Scientist: The target is the head-tail adaptor from Novosphingobium: MNAGKLDRRIDIMRAGSQVDNGFNSVPGAPAVLATRWASWKPANGREAFENMGVEAKAGGTFWVRWDSVTSTITTTDTVAYGGRDWNIVGVQEIGRREGVELIVAAGD

The starting minibinder is: SREVERMVRKMSKKLKEFLRNVLRYGSGRRAENWYGRSYRKLSPEDKENYEKLVEMILELRRKGMSREEAREFLKRLLDQ

This is the structural model for those sequences.
Amino acid sequence: MNAGKLDRRIDIMRAGSQVDNGFNSVPGAPAVLATRWASWKPANGREAFENMGVEAKAGGTFWVRWDSVTSTITTTDTVAYGGRDWNIVGVQEIGRREGVELIVAAGD
Amino acid sequence: SREVERMVRKMSKKLKEFLRNVLRYGSGRRAENWYGRSYRKLSPEDKENYEKLVEMILELRRKGMSREEAREFLKRLLDQ
Repeated sequence: MNAGKLDRRIDIMRAGSQVDNGFNSVPGAPAVLATRWASWKPANGREAFENMGVEAKAGGTFWVRWDSVTSTITTTDTVAYGGRDWNIVGVQEIGRREGVELIVAAGD
Repeated sequence: SREVERMVRKMSKKLKEFLRNVLRYGSGRRAENWYGRSYRKLSPEDKENYEKLVEMILELRRKGMSREEAREFLKRLLDQ
């Protein structure tokens, strides 16, 4: 209901299979797992202050519909949106298979 | 090789610390979490230099260097 305005187009990014970089096994380059419509709620001023520890960061929450793909998102995935990468710092199922809430912070 | 040594010597402190962490952590969920986040924090120049190093090390691997030898070589350079 409150996420009825899914008006933002986002890419969910997932690291590729492990590869040998010559001196260790590391995750492969990220690729698009899925592209979905989302709603976006920027973090309020209080949340921004609480995130000011080492560095201040833009952040907020994306909400997407639950499906067989979005239900698999973890904090190792990221969101590409608005010309930047967003770290997923929290994932929450909303309702019973209704939606997935992605709590994010700017990647750099 | 001396080219690798010169490249590592010129690297930023942030990139050197990233390399130490890649050497320290193996593959795994924790490594995957920190690796992606840490790599994205690197400047474009540091990313480029990291990828050049990887390419050079992989060439040494193709020429017969073992992974263990490559790890020890890089550790020695980072301890300077």

All structures and binding effects here come from computation, not measurement.

Step one is G26Q+Y35W. The binder's loop residue Gly26 grazes target Asn24 and Ser25, and its Tyr35, in helix 3, rests against target Val26 and Pro27. Is the predicted effect on affinity positive, negative, or null?

Colleague: Negative. Binder Gln26 finds no lasting partner, and Trp35 meets the same target residues as the tyrosine, so the added bulk seems to buy nothing. The starting design remains the current lead.

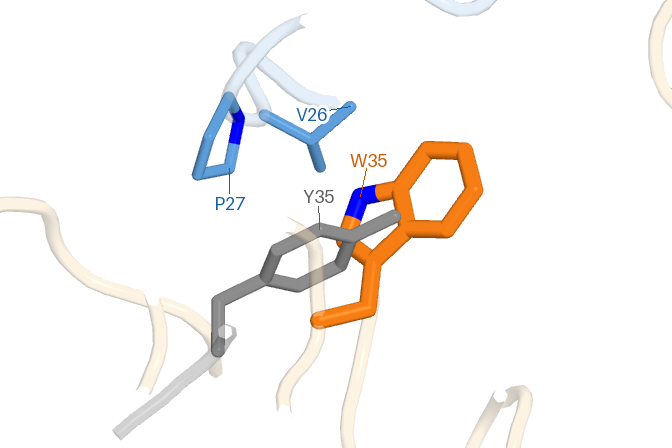
Y35W beside target Val26 and Pro27, with the old side chain gray, the new one orange and target residues blue. Only one of the repeated predictions is pictured each time, with dashes for its possible hydrogen bonds; only those that persist from model to model count as bonds in the text.

Scientist: Binder Arg37 in helix 3 skims target Thr75, Asn87 and Ile88, while Arg71 in helix 5 lies against target Phe23 and hydrogen-bonds to its backbone. Could R37Y+R71D give a tighter predicted hold?

Colleague: No, a far looser one, with no reliable placement of the binder. Aspartate probably cannot replace arginine's reach and hydrogen-bond donation, though either mutation could be responsible.

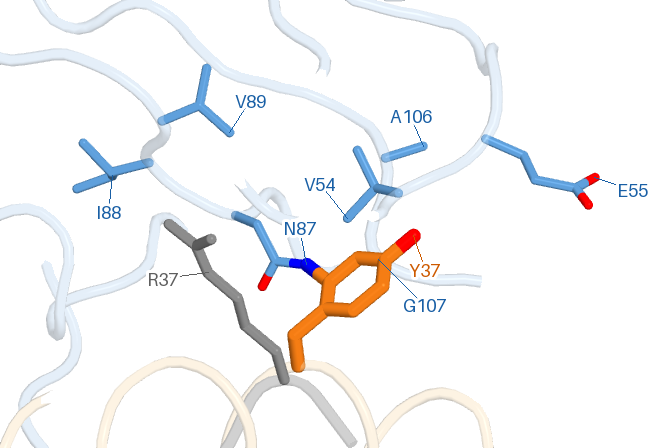
R37Y, with target residues including Asn87, Ile88 and Val89.

Scientist: In binder helix 5, Arg67 forms a salt bridge with target Asp20 and touches Phe23 and Asn24; its neighbor Leu74 also meets Phe23. Should R67H+L74W be considered a predicted gain-of-binding variant?

Colleague: No, it loses heavily, and again the binder's position is uncertain. Tryptophan may crowd the space for target Phe23, and histidine is a poor substitute in a salt bridge.

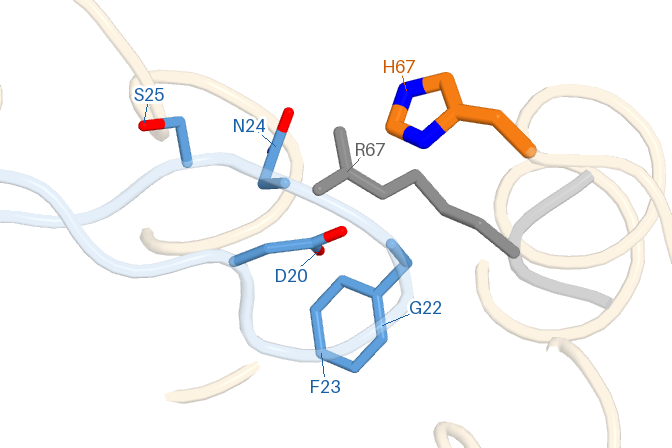
R67H near target Asp20, Phe23 and Asn24.

Scientist: R61N+R67H also replaces binder Arg61 in helix 4, which pairs with target Asp20, touches Gly22 and bonds to its backbone. Does predicted binding get worse or better?

Colleague: Worse, most likely. Binder Asn61 keeps the Gly22 contacts and His67 hydrogen-bonds to target Asp20, but both salt bridges vanish, suggesting that positive charge helps here. A pose survives with His67, which casts suspicion on Trp74 in the previous step.

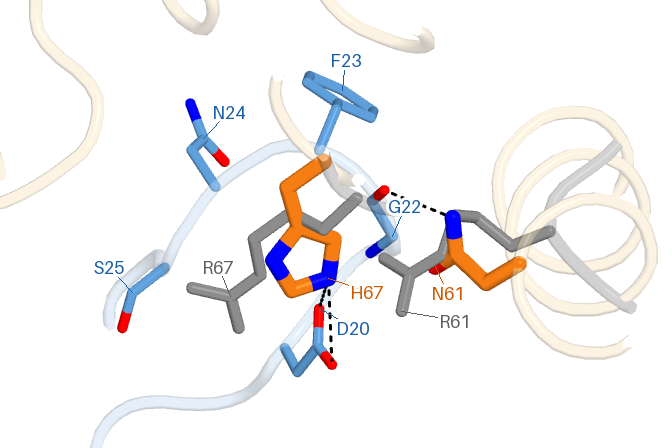
R61N+R67H around target Asp20, Gly22 and Phe23.

Scientist: Back at binder Gly26, which only brushes target Asn24 and Ser25, is the computed effect of G26Y positive, negative, or null?

Colleague: About null. The tyrosine hydrogen-bonds to target Gln18 and covers Ser25, Val26 and Pro27, yet these contacts bring no clear benefit. Perhaps losing glycine's flexibility offsets them. The mutation is not kept.

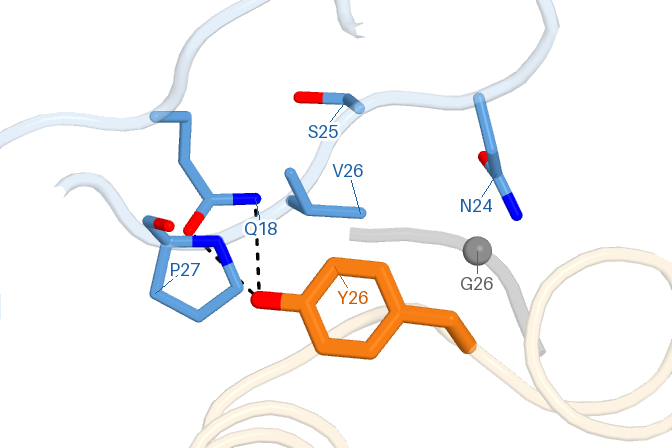
G26Y with target Gln18, Ser25, Val26 and Pro27.

Scientist: Binder Ser27, in the loop, touches target Ser25, while Gly36 in helix 3 has no regular partner. Could S27P+G36I tighten the modelled hold?

Colleague: Yes, a tighter hold, and this becomes the current lead. Binder Pro27 makes no lasting contact, but Ile36 settles against target Ala15, Pro27 and Thr76. Binder Arg37 now bonds to target Thr75, and Arg40 trades target Asn87 for the Thr76 backbone. Isoleucine plausibly fills a hydrophobic gap and proline may stiffen the loop, but their shares cannot be separated.

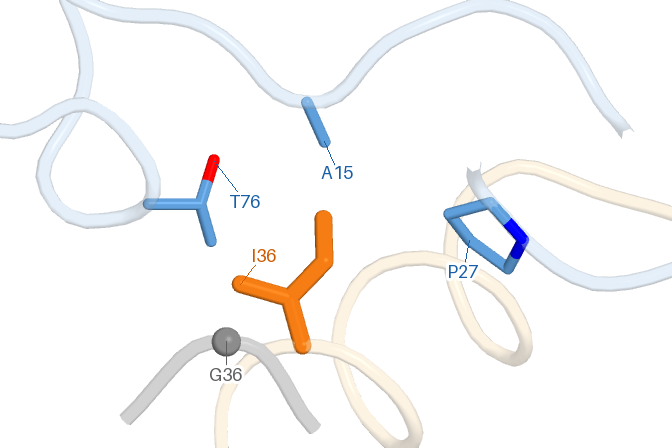
G36I among target Ala15, Pro27 and Thr76.

Scientist: Glu32, in binder helix 3, hydrogen-bonds to target Gln18 and leans on Pro27. Is E32I expected to gain binding?

Colleague: No, it loses binding. Isoleucine still touches target Pro27 but cannot bond to Gln18, and binder Ile36 and Arg37 slip away from target Thr76 and Thr75, respectively. Nonpolar contact alone seems insufficient here.

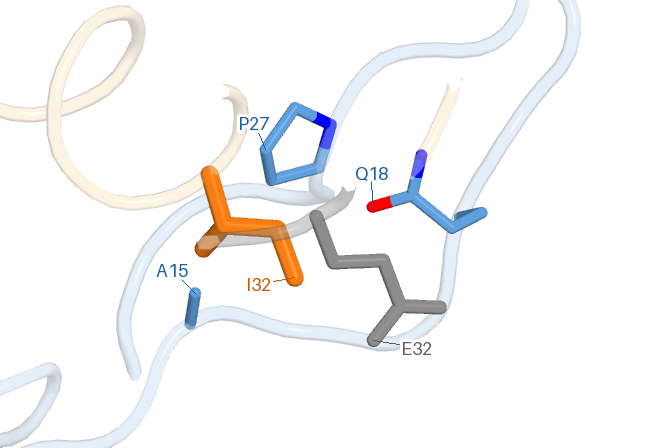
E32I near target Ala15, Gln18 and Pro27.

Scientist: Binder Arg40, also in helix 3, bonds to the backbone of target Thr76. Is binding predicted to get worse or better with R40K?

Colleague: Worse, most likely. Lysine sits by target Asp85 and Asn87 instead, and the bonds to target Gln18 and Thr75 disappear. The charge is unchanged, so arginine's longer, forked tip probably matters.

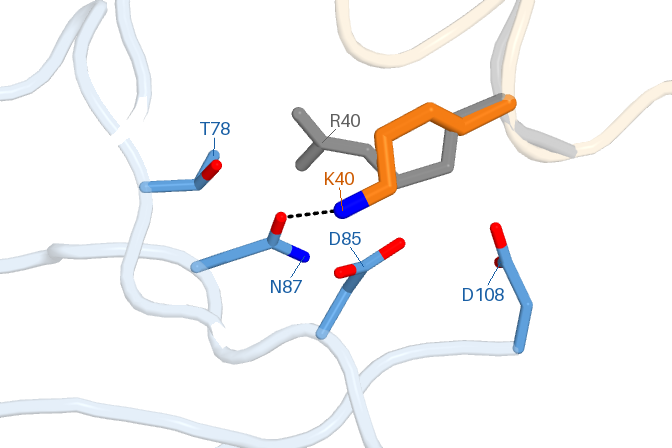
R40K near target Asp85 and Asn87, with the old binder overlaid on the new pose.

Scientist: E32R reverses the charge of the binder glutamate that contacts target Gln18 and Pro27. Is the predicted effect positive, negative, or null?

Colleague: Positive, so it joins the current lead. Binder Arg32 keeps both partners, lies along target Ala15, and hydrogen-bonds to the backbone of Ala15 and Gly16. Arginine can donate to a strand's exposed carbonyls, which glutamate cannot, and that probably explains the gain.

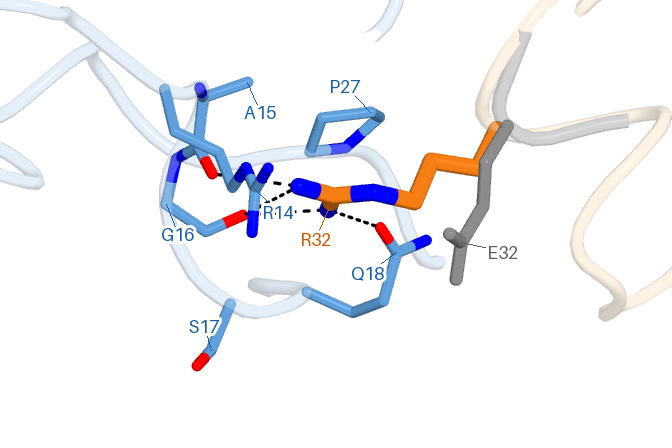
E32R beside target Ala15, Gly16, Gln18 and Pro27.

Scientist: L19F+R32W replaces that arginine, with its bonds to the target strand, and binder Leu19 in helix 2, which touches target Phe23. Could the computed hold be tighter?

Colleague: No, looser, so neither is kept. Binder Phe19 still meets Phe23, while Trp32 rests on target Gln18 and Pro27 without hydrogen-bonding. The missing bonds are a likely cause, though Phe19 may contribute.

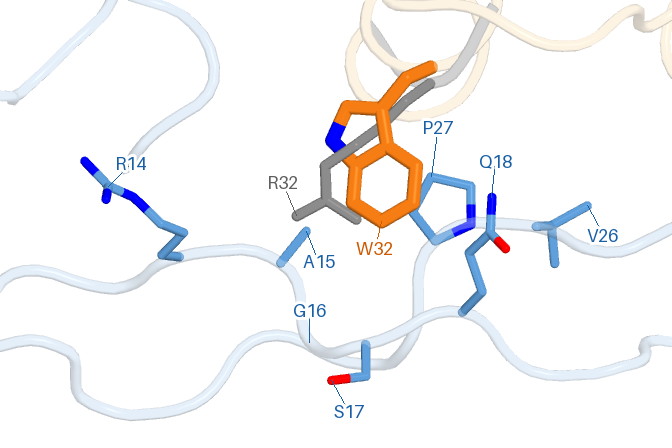
R32W with target Ala15, Gly16, Gln18 and Pro27.

Scientist: Binder Val22 in helix 2 touches target Phe23 and makes a backbone bond to Asn24. In the current lead, binder Arg67 just lies against Phe23. Does V22W+R67L count as a predicted gain?

Colleague: No, a large loss. Both still touch Phe23, and Trp22 spreads onto target Asn24 and Val26. However, binder Leu19 loses Phe23, Ile36 loses target Ala15, and Tyr50 loses its bond to target Asn21. The large ring may wedge the surfaces apart, though it is not tested alone.

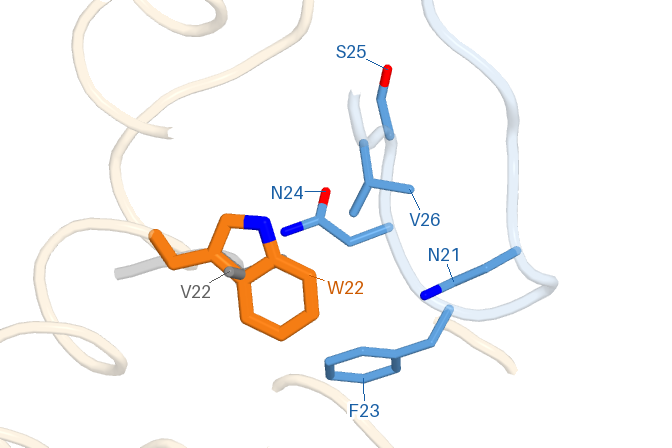
V22W near target Phe23, Asn24 and Val26.

Scientist: In binder helix 4, Val54 contacts target Asn21, and Ile57 contacts target Gly22 and Phe23. Is modelled binding worse or better with V54T+I57K?

Colleague: Worse, most likely. The partners stay the same, so contacts alone don't explain it. Polar groups may be costly to bury against this target loop.

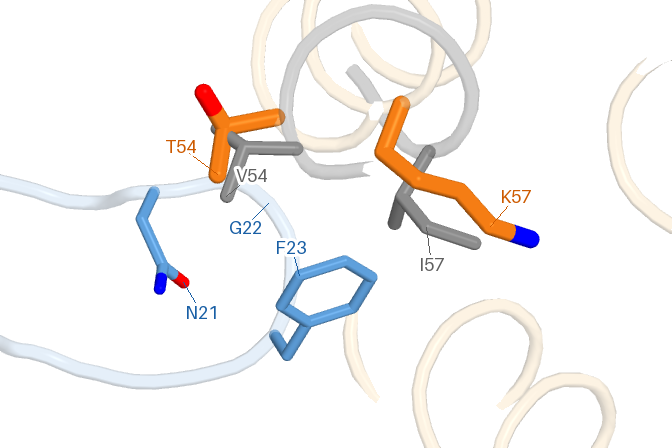
V54T+I57K beside target Asn21, Gly22 and Phe23.

Scientist: I36M+I57F changes that same binder Ile57, along with Ile36, which sits against target Ala15, Pro27 and Thr76. Is the expected effect positive, negative, or null?

Colleague: Strongly negative. Binder Phe57 keeps its partners, but Met36 exchanges target Thr76 for Pro30, and binder Arg32 loses its hydrogen bonds. Either new shape could be shifting helix 3 out of place.

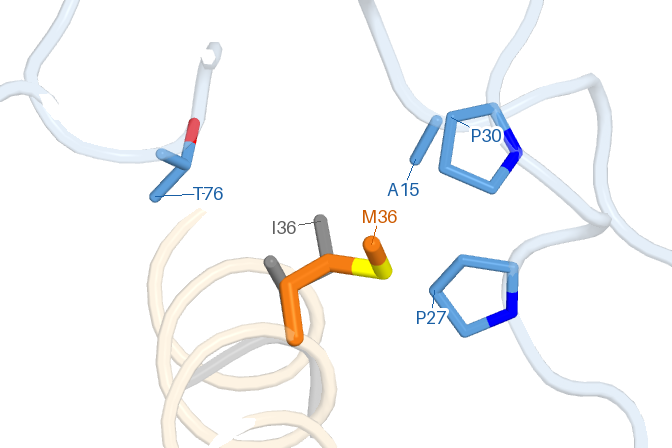
I36M with target Ala15, Pro27, Pro30 and Thr76.

Scientist: Could I36V alone, trimming the binder side chain between target Ala15, Pro27 and Thr76, tighten the predicted hold?

Colleague: No, it loosens it. Valine reaches only Pro27. It is branched like isoleucine but a carbon shorter, apparently too small to span this patch.

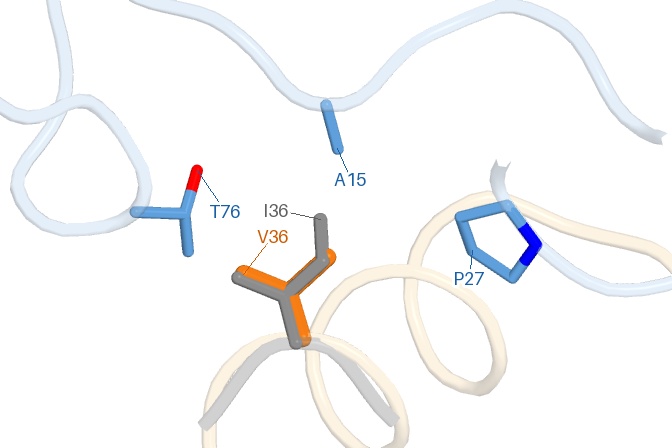
I36V near target Ala15, Pro27 and Thr76.

Scientist: Binder Arg37 bonds to target Thr75 and touches Thr76, while Lys47 in binder helix 4 forms a salt bridge with target Asp108. Should R37I+K47D be considered a computed gain?

Colleague: No, it loses a great deal. Binder Ile37 moves to target Thr78, Asp85 and Gly107, Asp47 has no stable partner, and binder Ile36 and Arg40 both leave target Thr76. Losing the Thr75 bond and placing like charges near each other could both hurt.

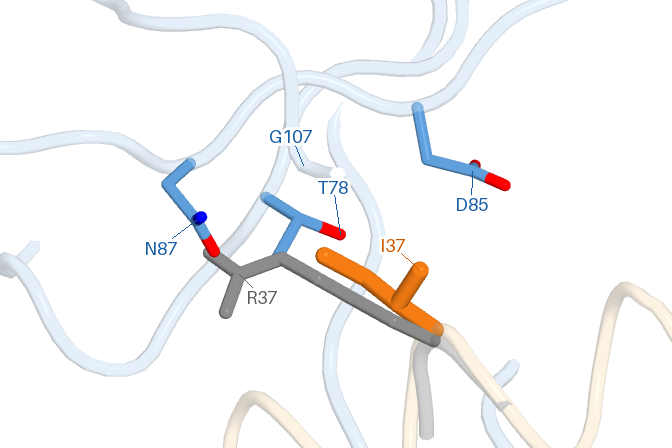
R37I near target Thr78, Asp85 and Gly107, with the old binder overlaid on the new pose.

Scientist: Binder Arg32 bonds to target Ala15, Gly16 and Gln18, and shares Ala15 and Pro27 with Ile36, which also meets Thr76. Does predicted binding get worse or better with R32L+I36L?

Colleague: Much worse, most likely. Binder Leu32 touches target Pro27 and Thr76 but makes no hydrogen bonds, and Leu36 misses Thr76. The lost bonds and altered branching may both count.

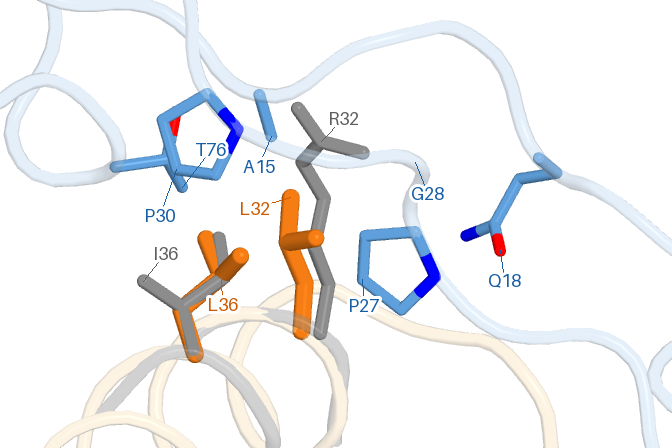
R32L+I36L near target Ala15, Pro27 and Thr76, with the old binder overlaid on the new pose.

Scientist: What about R32T alone, replacing the binder arginine bonded to target Gln18 and the Ala15–Gly16 backbone? Is the modelled effect positive, negative, or null?

Colleague: Strongly negative. Threonine still bonds to Gln18 and touches target Pro27, but falls short of Ala15 and Gly16. This suggests that much of arginine's advantage comes from reaching that backbone.

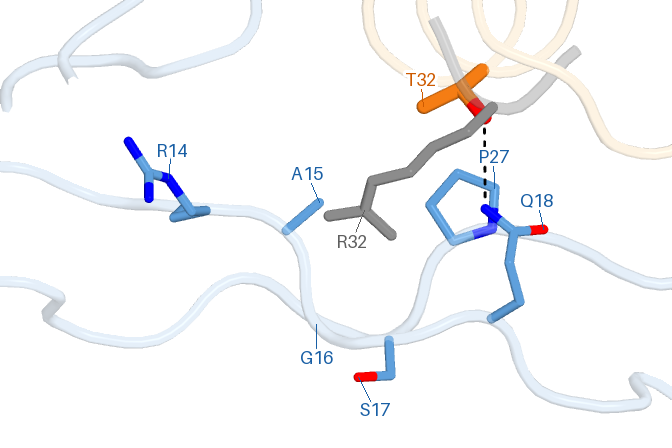
R32T beside target Ala15, Gly16, Gln18 and Pro27.

Scientist: The binder's loop residue Tyr25 makes a backbone bond to target Asn24, and its Leu74 touches target Phe23. Could Y25R+L74Y give a tighter computed hold?

Colleague: No, a far looser one. Both new residues only graze those partners, and binder Leu19 loses Phe23 too. As with tryptophan, a ring at binder position 74 may distort the pocket, although neither is tested alone.

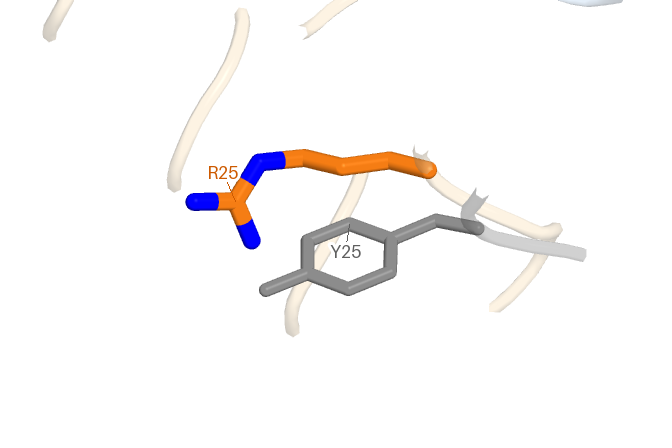
Y25R, with no target residue near enough to be drawn.

Scientist: In the current lead, binder Arg40 bonds to the backbone of target Thr75 and Thr76. Is R40K a predicted gain in this setting?

Colleague: No, it loses binding again. Lysine merely skims target Thr76, Asp77, Thr78 and Asn87, supporting the idea that charge alone cannot replace arginine's hydrogen bonds.

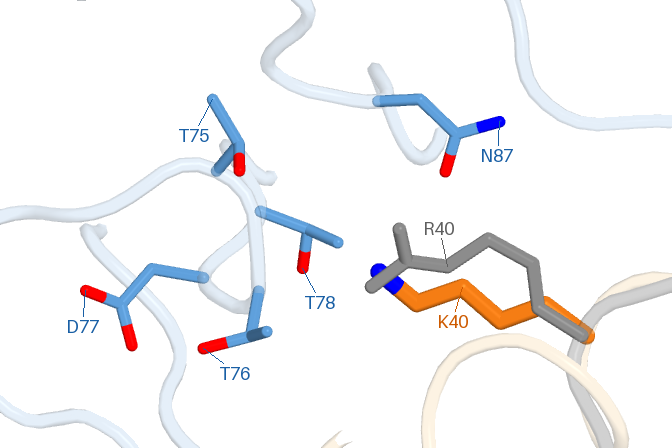
R40K near target Thr75, Thr76, Asp77, Thr78 and Asn87.

Scientist: Which design comes out best overall?

Colleague: The one carrying S27P+E32R+G36I, which has a confidently modelled interface and is predicted to bind far better than the start: SREVERMVRKMSKKLKEFLRNVLRYGPGRRARNWYIRSYRKLSPEDKENYEKLVEMILELRRKGMSREEAREFLKRLLDQ

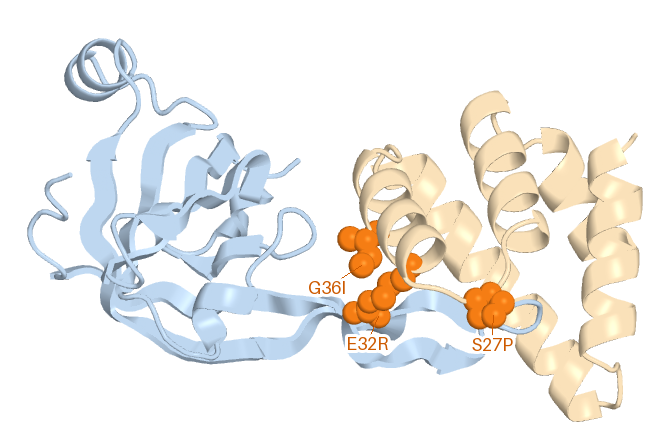
The final complex, with the target pale blue, the binder pale orange and side chains that differ from the start as orange spheres.

Scientist: So what does this target want from a binder?

Colleague: The predictions favor a snug pocket for target Phe23, lined by binder Leu19, Val22, Leu23, Ile57 and Leu74, with Arg67 and Arg71 alongside. Binder Tyr50, Val54, Leu58 and Arg61 hold the adjoining target Asp20 to Gly22, and the backbone at binder Val22 and Tyr25 bonds to target Asn24.

On binder helix 3, they favor isoleucine at 36 to bridge target Ala15, Pro27 and Thr76, arginine at 32 to reach the Ala15–Gly16 backbone, and arginines at 37 and 40 for target Thr75 and Thr76. Binder Tyr35 covers target Val26 and Pro27, and Lys47 complements target Asp108.

They disfavor shrinking binder Ile36 or replacing Arg32 or Arg40, even with lysine at 40. Paired mutations also argue, less directly, against larger rings or new polar groups around target Phe23, and against removing positive charge opposite the target's aspartates. Extra contacts alone do not ensure a predicted gain.